# Side-chain preferences of a minibinder against a Toprim domain

A loop glutamate, its negative charge reinforced by acidic neighbours, is the most distinctive residue of the site examined here. It belongs to a Toprim domain-containing protein from a Candidatus Woesearchaeota archaeon, the target of a helical minibinder of 91 residues. However plausible they look, the structures and binding effects below are computed, and none is measured.

Target sequence: MNQEEKEVVKEVYEAIDKLKDLPVIVEGKKDKKALEAIGFKKVITLNKALYKVCEEISDKKVMILTDLDKEGKQIYGRLKKDLNKRGVLVDDKLRNLLFRTSLRQIEGLTHYLDKLDEL

Starting binder: SLEEDEDELFELLEEGEDIMGPKMTSIRRQALLPEDPAADFKKIKKSLKKLKKSASAKDKKLIDRMIKVLERMIKEAEAEEAEEGGESGSQ

Computed backbone of the complex, before any changes:
């Protein structure tokens, strides 16, 4: 692991510690399980149409951690657009950090971080 | 109702994703992004019919349940579009 990758991972841990009380939207149950395992308090899955998920959010600020592939970016963009229309702020700090890693499937976050702790 | 049918559809899609893997994940993700309900439900139905062609007999049965729910959803969405400008929908 090079120095830049070690620094990004350190920033990811710091971001998680600061942001885990903020609600986070993920695609599915496996993603939710991964985030709960590392301490996220309110994890919302996309288990219904996106407009319904957005209508049910009463929080003023949330995170979006859909998968970091093409379709996940499309879901993110639609969610962010709809949430912004409703006056809900989207915090992108953790998501932007994760793009600087090799992680692309959110369900793998906990394993990815555990493996790097061992190294 | 359309809301109840959407709930049923997402339950079936989650079950299908557990059993059939990434191709069902792609269809579930497609179901998250409808812009024009009736037209987009028809596209999802078409995607399910394509997946069904290569599915096992057991998996075909699950896919058929999804298609039946989508057919109800398409009818409900088309009925709502035809009633626009009229009375509010029934509960």
């Amino acid at each position: 692991m090079n120095q830049e990758e070690k620094e990004v991972v350190k920033e990811v841990y710091e971001a998680i510690d600061k942001l885990k009380d903020l609600p986070v939207i993920v695609e599915g149950k496996k993603d939710k399980k991964a985030l709960e395992a590392i301490g996220f308090k309110k994890v919302i899955t996309l288990n219904k149409a996106l407009y319904k998920v957005c209508e049910e959010i009463s929080d003023k600020k949330v995170m979006i951690l859909t998968d970091l592939d093409k379709e996940g970016k499309q879901i993110y963009g639609r969610l962010k657009k709809d949430l912004n229309k409703r006056g809900v702020l989207v915090d992108d700090k953790l998501r932007n950090l994760l793009f600087r890693t090799s992680l692309r499937q959110i369900e793998g976050l906990t394993h990815y971080l555990d493996k790097l702790d061992e190294l | 109702s359309l809301e109840e049918d959407e709930d049923e559809l997402f339950e079936l899609l989650e079950e299908g994703e557990d059993i059939m893997g990434p191709k069902m994940t792609s269809i579930r993700r497609q179901a998250l992004l409808p812009e024009d309900p009736a037209a987009d439900f028809k596209k999802i139905k078409k995607s399910l019919k394509k997946l069904k062609k290569s599915a096992s007999a057991k998996d075909k049965k699950l896919i058929d349940r999804m298609i039946k729910v989508l057919e109800r959803m398409i009818k409900e969405a088309e009925a709502e579009e035809a009633e626009e400008g009229g009375e509010s929908g029934s509960q």

The binder initially engages the target through its first two helices. On the first, E3 rests against target K52, and F10 against target N47, K48 and A49. On the second, R28 hydrogen-bonds to the backbone of target E27 (the loop glutamate) and L46, while R29 forms salt bridges with target E27, D69 and E71. Binder L32 lies against target L46 and L50, and binder L33 against target Q74, I75 and R78.

All mutations are in the binder. Each variant is built on and compared with the incumbent, the best design so far, and its mutations are carried forward only if it takes the incumbent's place.

## 1. Positions 3, 29 and 35

Changing E to V at position 3, R to M at position 29 and E to F at position 35 reduces predicted binding. The variant has no reliable pose, so its contacts are unknown. Methionine cannot reproduce the salt bridges of binder R29, a plausible cost, but the other mutations may contribute.

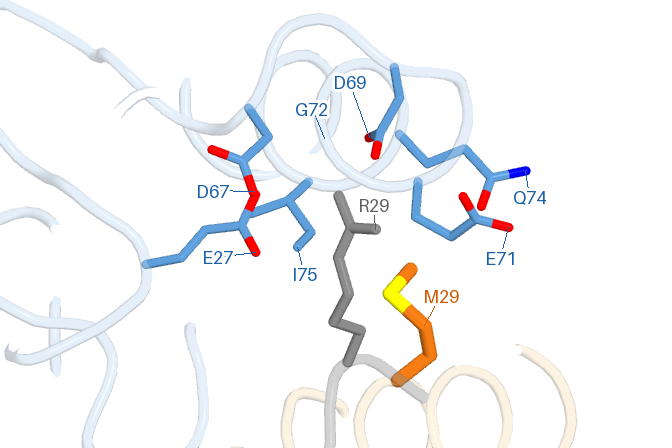
R to M at position 29 near target E27, D67, D69 and E71, with the old side chain gray, the new one orange and target residues blue. Here and below, any dashes link polar atoms that lie close in one sampled model; the text follows the consensus of the predictions, so the two can differ.

## 2. Positions 10, 29 and 90

With F to Y at position 10, R to L at position 29 and S to E at position 90, the design comes out behind in the prediction. Its placement is again uncertain. Leucine offers no charge to the target's acidic cluster, and tyrosine adds a hydroxyl to a packing ring; their effects cannot be separated.

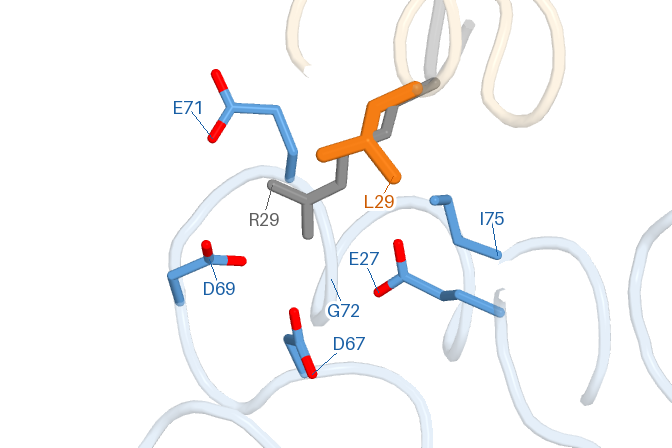
R to L at position 29, overlaid on the earlier design's pose, near target E27, D67, D69 and E71.

## 3. Position 32

L to F at position 32 leaves predicted binding essentially unchanged. The ring retains target L46 and L50, reaches target I75, and comes with a backbone hydrogen bond to L50. Binder S26 and R29 gain polar contacts, but binder L33 loses target I75 and binder E3 loses target K52. Gains and losses appear to cancel, and the incumbent stays.

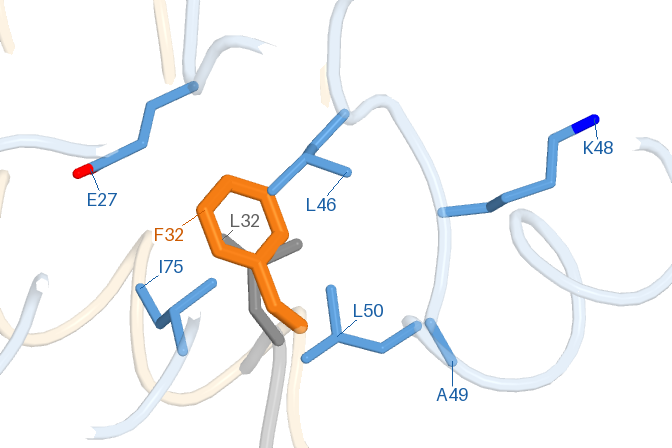
L to F at position 32 beside target L46, L50 and I75.

## 4. Positions 10 and 29

Combining F to D at position 10 with R to V at position 29 gives a large predicted loss. No dependable pose emerges. A small acid replaces the ring that lay along the target's loop, and a short hydrocarbon replaces the cation facing its carboxylates, so both helices may lose their hold.

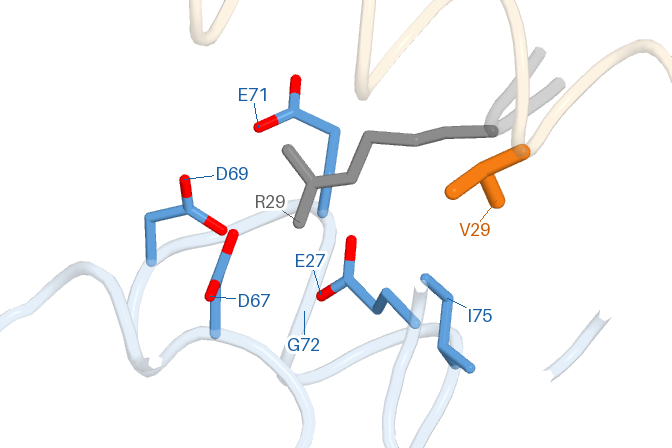
R to V at position 29 near target E27, D67, D69 and E71.

## 5. Positions 10 and 29

Computed binding goes down with F to H at position 10 and R to K at position 29. Histidine keeps target N47 and K48 but loses A49. Lysine pairs with target E27 and D67, giving up D69 and E71. Arginine's broad guanidinium group may span this cluster better than an amine, although the smaller, more polar ring could also be responsible.

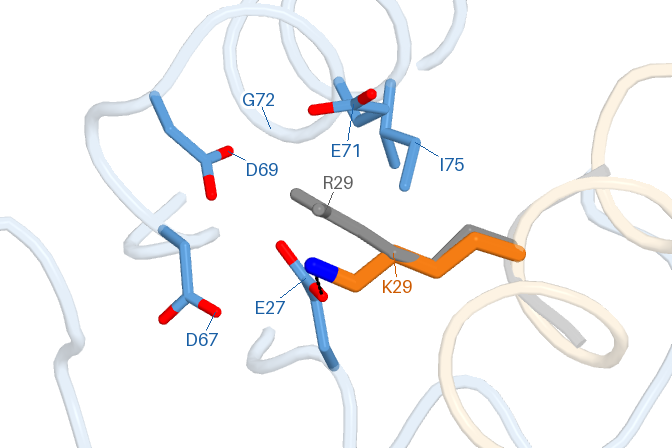
R to K at position 29 among target E27, D67, D69 and E71.

## 6. Positions 7, 35 and 65

D to L at position 7, E to D at position 35 and R to K at position 65 together improve predicted binding, and this variant becomes the incumbent. None of these positions previously held a steady contact. Binder L7 now rests on target N47 and binder D35, in a loop, forms a salt bridge with target R78, while binder K65 stays unengaged.

The pose also shifts. Binder E6 gains packing against target K48 and a hydrogen bond to the A49 backbone. Binder E3 leaves target K52 and approaches the like-charged target E56, binder F10 loses target A49, and binder R28 trades its backbone bond to target E27 for a salt bridge. The new packing and charge pairing plausibly help, but no single mutation can be credited.

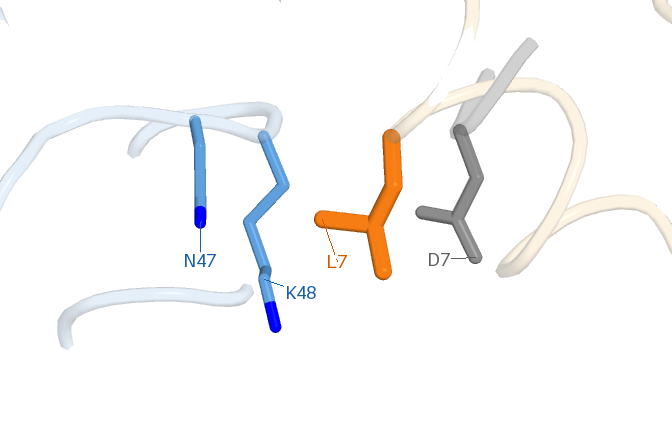
D to L at position 7 beside target N47 and K48.

## 7. Positions 10, 32 and 34

A variant with F to T at position 10, L to Y at position 32 and P to Y at position 34 comes out far behind in the prediction. Threonine hydrogen-bonds to the backbone of target N47 but loses K48. Binder Y32 adds target E27 and I75, and binder Y34 leans on target A49. The new contacts apparently fail to offset the missing phenylalanine and the contacts lost from binder E6 to target A49 and from binder E14 to target G28.

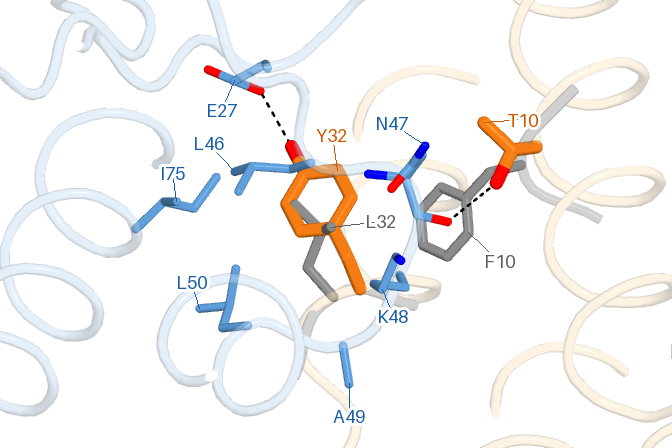
L to Y at position 32 and F to T at position 10, with target E27, L46, N47, K48, L50 and I75.

## 8. Position 3

For E to Y at position 3, computed binding holds level and the incumbent stays. Tyrosine removes the like-charge approach to target E56 and lies against target K48. Both changes look favourable, so this position, near the binder's N terminus, seems to carry little weight.

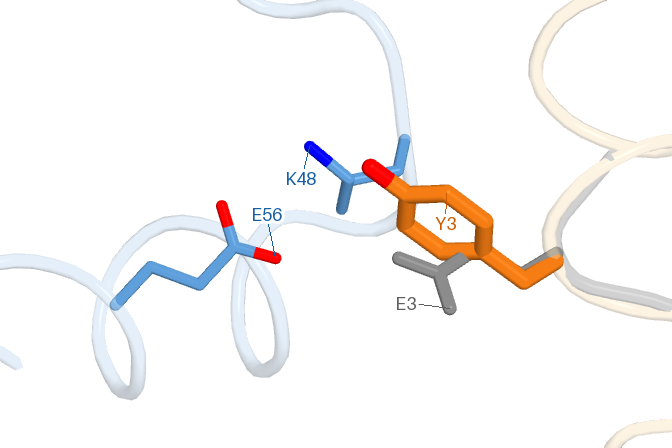
E to Y at position 3 near target K48 and E56.

## 9. Positions 28 and 34

R to N at position 28 with P to M at position 34 is predicted to destabilize the complex greatly. Asparagine, short and neutral, loses the salt bridge to target E27 and finds no lasting partner. Methionine settles on target A49, but binder L7 leaves target N47, and binder E14 replaces E11 in pairing with target K29. The missing arginine is a likely cause, though not an isolated one.

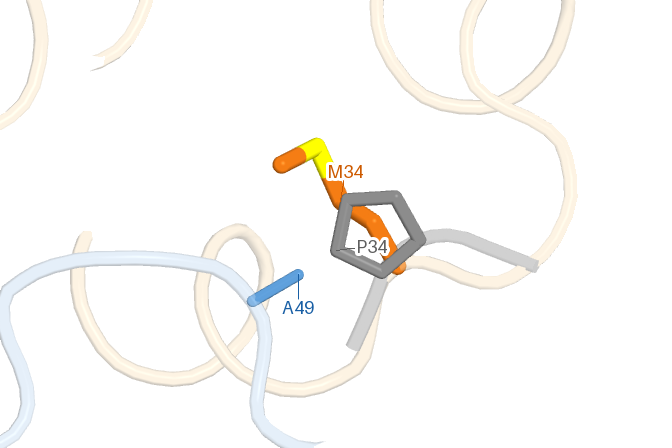
P to M at position 34 beside target A49.

## 10. Positions 28 and 29

Computed binding goes down sharply with R to K at position 28 and R to N at position 29. Lysine only grazes target E27. Asparagine gives up the salt bridges to target E27, D67, D69 and E71 and merely brushes E71 and I75. Keeping a positive charge in this pair thus seems insufficient; arginine's reach and hydrogen-bond geometry may matter too.

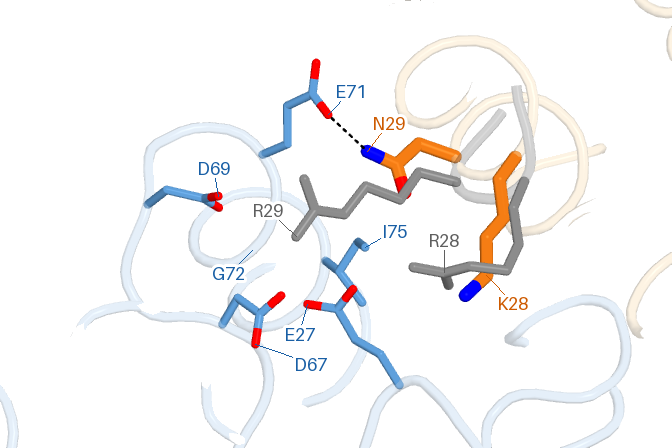
R to N at position 29 and R to K at position 28, with target E27, D67, D69, E71 and I75.

## 11. Position 10

F to I at position 10 alone produces a large predicted loss. The variant cannot be placed with confidence. Since isoleucine is also hydrophobic, the surface at target N47 and K48 appears to need phenylalanine's broad, flat shape as well as its nonpolar character.

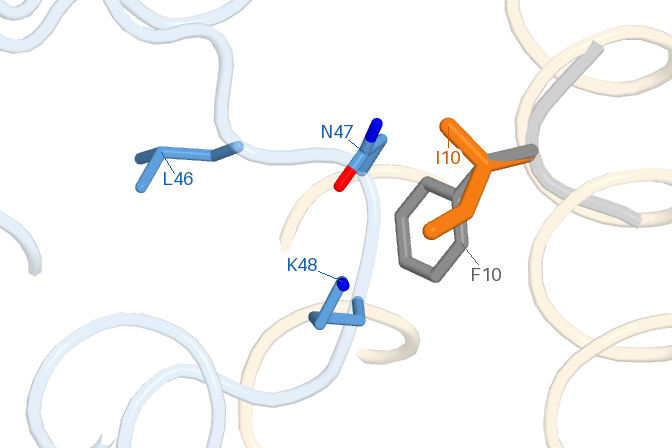
F to I at position 10, overlaid on the earlier design's pose, beside target L46, N47 and K48.

## 12. Position 32

Predicted binding is reduced by L to M at position 32. Methionine preserves the packing against target L46 and L50 and the backbone bond to L50, while binder R28 switches from the carboxylate of target E27 to its backbone. These contacts do not clearly explain the result, though methionine's flexibility may carry a cost.

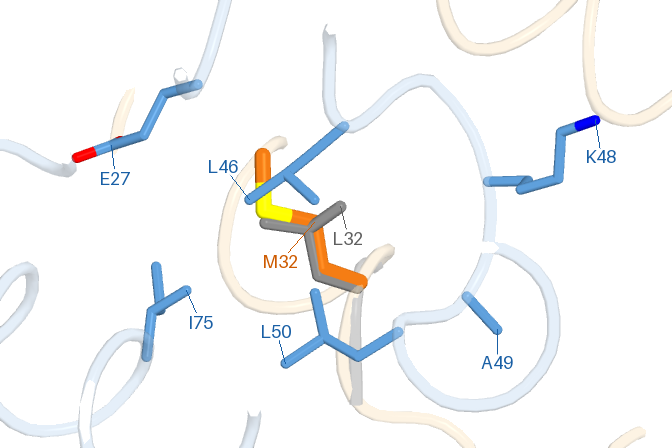
L to M at position 32 near target E27, L46 and L50.

## 13. Positions 14, 29 and 32

Together, E to A at position 14, R to W at position 29 and L to W at position 32 bring a steep predicted loss. Alanine abandons target G28 and K29. Binder W29 lies on target Q74 and I75 without salt bridges, and binder W32 adds target I75 and a bond to the L46 backbone. The salt bridges of binder R28 and D35 also vanish, suggesting that aromatic bulk cannot replace this polar network.

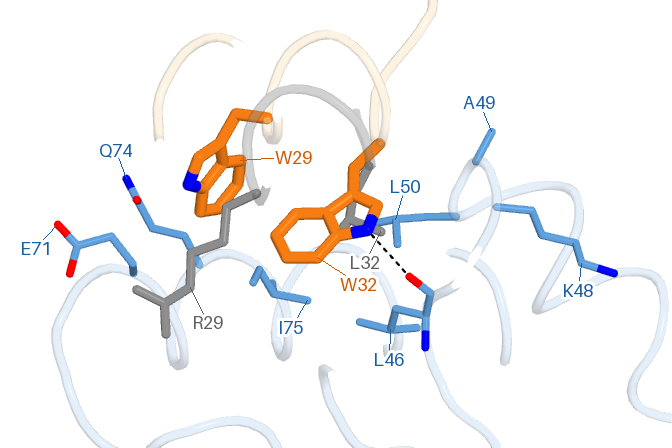
L to W at position 32 and R to W at position 29, with target L46, L50, E71, Q74 and I75.

## 14. Position 26

S to F at position 26 comes out behind in the prediction. Serine's hydroxyl hydrogen-bonds to target E71, whereas phenylalanine finds no stable contact. Binder R29 also loses its salt bridge to that glutamate, so the small polar residue may help organize the neighbouring charges.

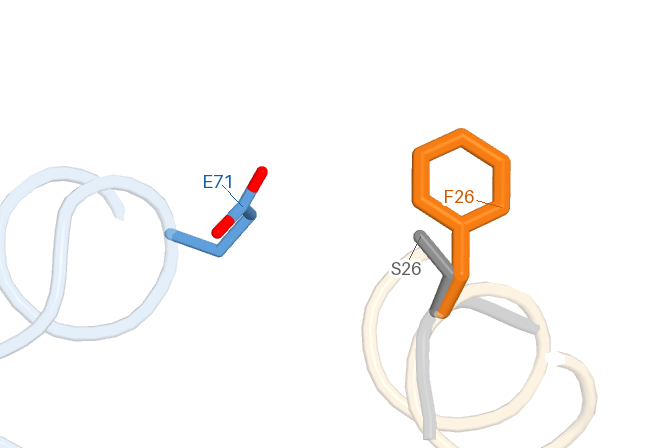
S to F at position 26 near target E71.

## 15. Positions 11 and 44

With E to S at position 11 and I to V at position 44, computed binding goes down. Serine scarcely reaches target K29, with which the glutamate formed a salt bridge. Position 44, in the third helix, has no steady target contact either way. The lost charge pair is the simpler explanation, although an effect on the binder's fold remains possible.

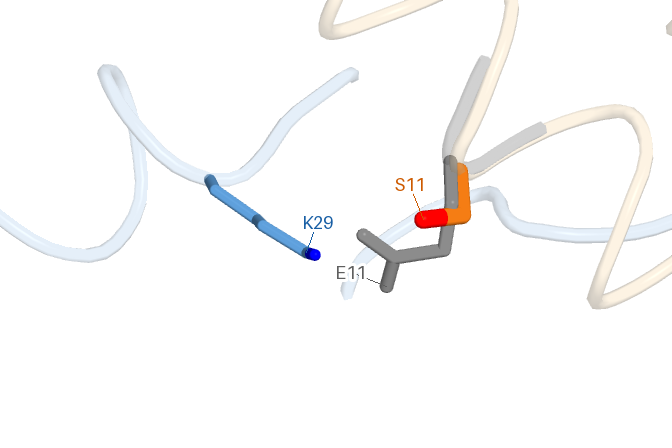
E to S at position 11 near target K29.

## 16. Position 33

L to F at position 33 is predicted to stabilize the complex and is carried forward. In the shifted pose, leucine packs only against target L50; phenylalanine also covers target Q74, I75 and R78. Binder L32 gains target I75, and binder E3 no longer sits close to target E56. The larger ring probably fills the space between two target helices more completely.

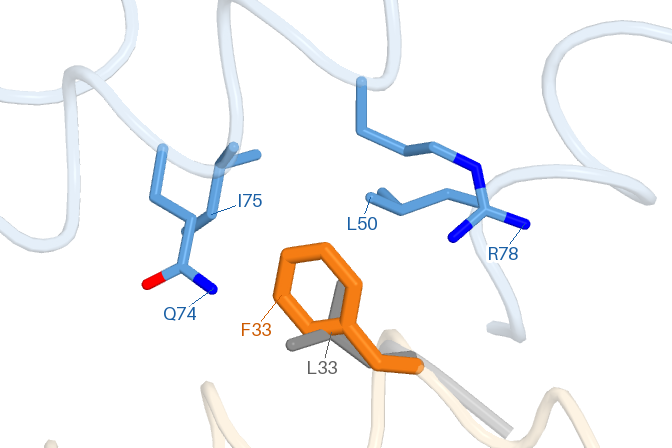
L to F at position 33 among target L50, Q74, I75 and R78.

## 17. Position 28

Predicted binding is greatly reduced by R to F at position 28. No trustworthy pose remains. Phenylalanine can neither pair with target E27 nor donate side-chain hydrogen bonds, and this single mutation supports a central role for the arginine.

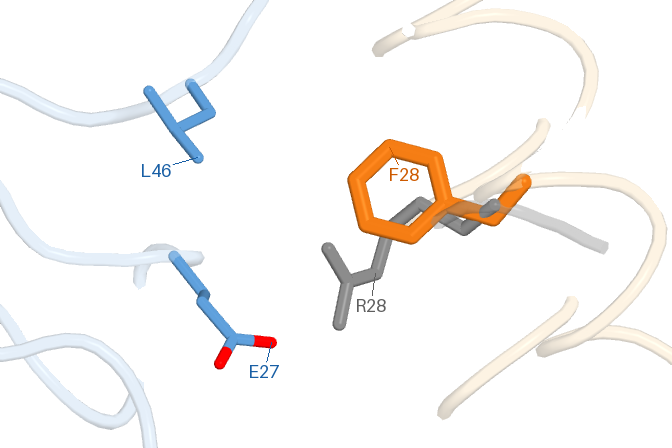
R to F at position 28 near target E27 and L46.

## 18. Positions 34 and 69

P to V at position 34 and V to I at position 69 yield a predicted gain, and both enter the incumbent. Valine only skims target A49 and Y51, where proline packed against A49, and binder I69 in the fourth helix makes no steady contact. Binder R28 exchanges its salt bridge for hydrogen bonds to the backbone of target E27 and L46, while binder R29 loses its bridges to target E27 and D67. The contacts leave the gain unexplained; a change in loop geometry or internal packing is possible.

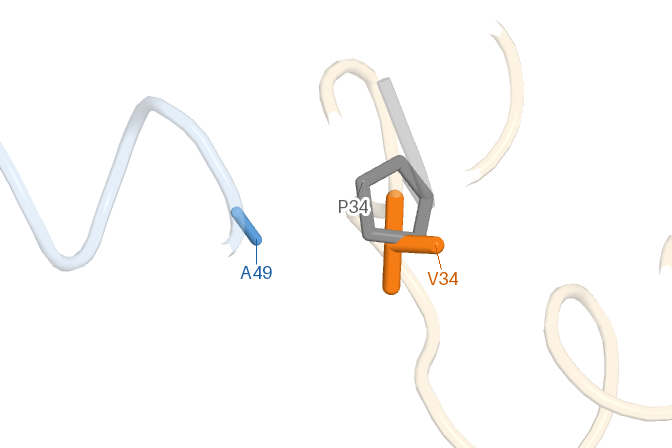
P to V at position 34 beside target A49.

## 19. Position 6

E to Q at position 6 results in a predicted loss. Glutamine keeps the packing on target K48 and the bond to the A49 backbone, but loses both packing and salt bridge with target K52. A new bridge from binder E3 to target K48 does not compensate. Because the two side chains are similar in size, charge is the likely difference.

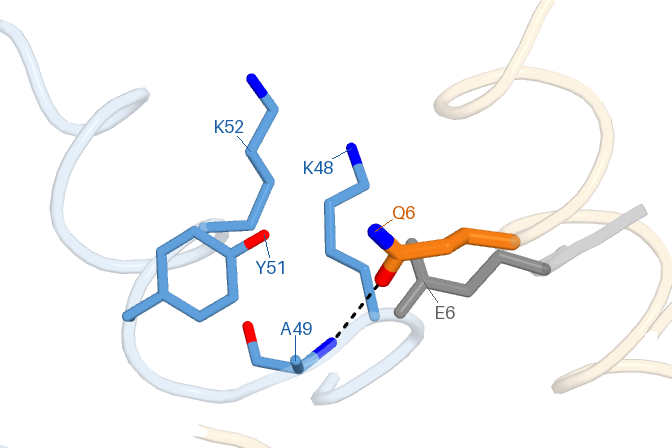
E to Q at position 6 near target K48, A49 and K52.

## The resulting design

Variant 18 is the best overall, far ahead of the start in the prediction and with a confidently modelled interface. It carries D to L at position 7, L to F at position 33, P to V at position 34, E to D at position 35, R to K at position 65 and V to I at position 69.

Final binder: SLEEDELELFELLEEGEDIMGPKMTSIRRQALFVDDPAADFKKIKKSLKKLKKSASAKDKKLIDKMIKILERMIKEAEAEEAEEGGESGSQ

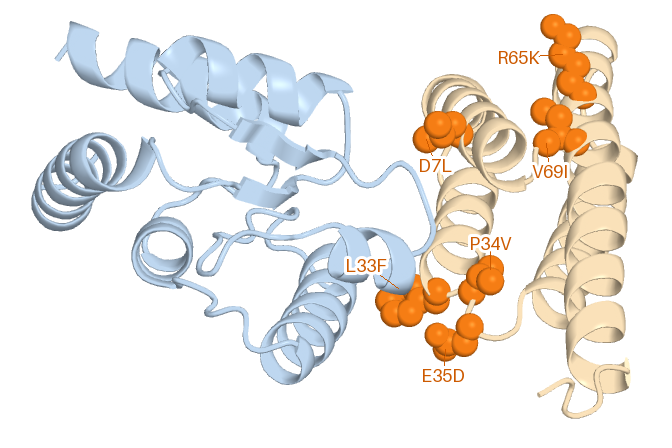
The whole final complex, with the target pale blue, the binder pale orange and side chains that differ from the start as orange spheres.

## What the target asks of a binder

The predictions favour an interface built around binder F10, R28, L32 and F33. Position 10 calls for phenylalanine against target N47 and K48, and position 28 for arginine donating hydrogen bonds near target E27 and L46. Leucine suits position 32 against target L46 and L50, with phenylalanine about as good when tested. Phenylalanine at position 33 covers target L50, I75 and R78.

Around this core, acidic side chains meet the target's basic ones: binder E6 with target K52, E11 with K29, D18 with K30 and D35 with R78. Binder L7 adds packing on target N47, and binder E14 bonds to the backbone of target K29. Arginine is the safest choice at position 29, although it was never mutated alone and is not among the final design's main contacts.

The predictions argue against replacing F10 or either arginine, removing the charge at position 6 or, less certainly, 11, and placing methionine at position 32 or a bulky ring at position 26. They also give little reward for added contacts when these come at the expense of the established ones.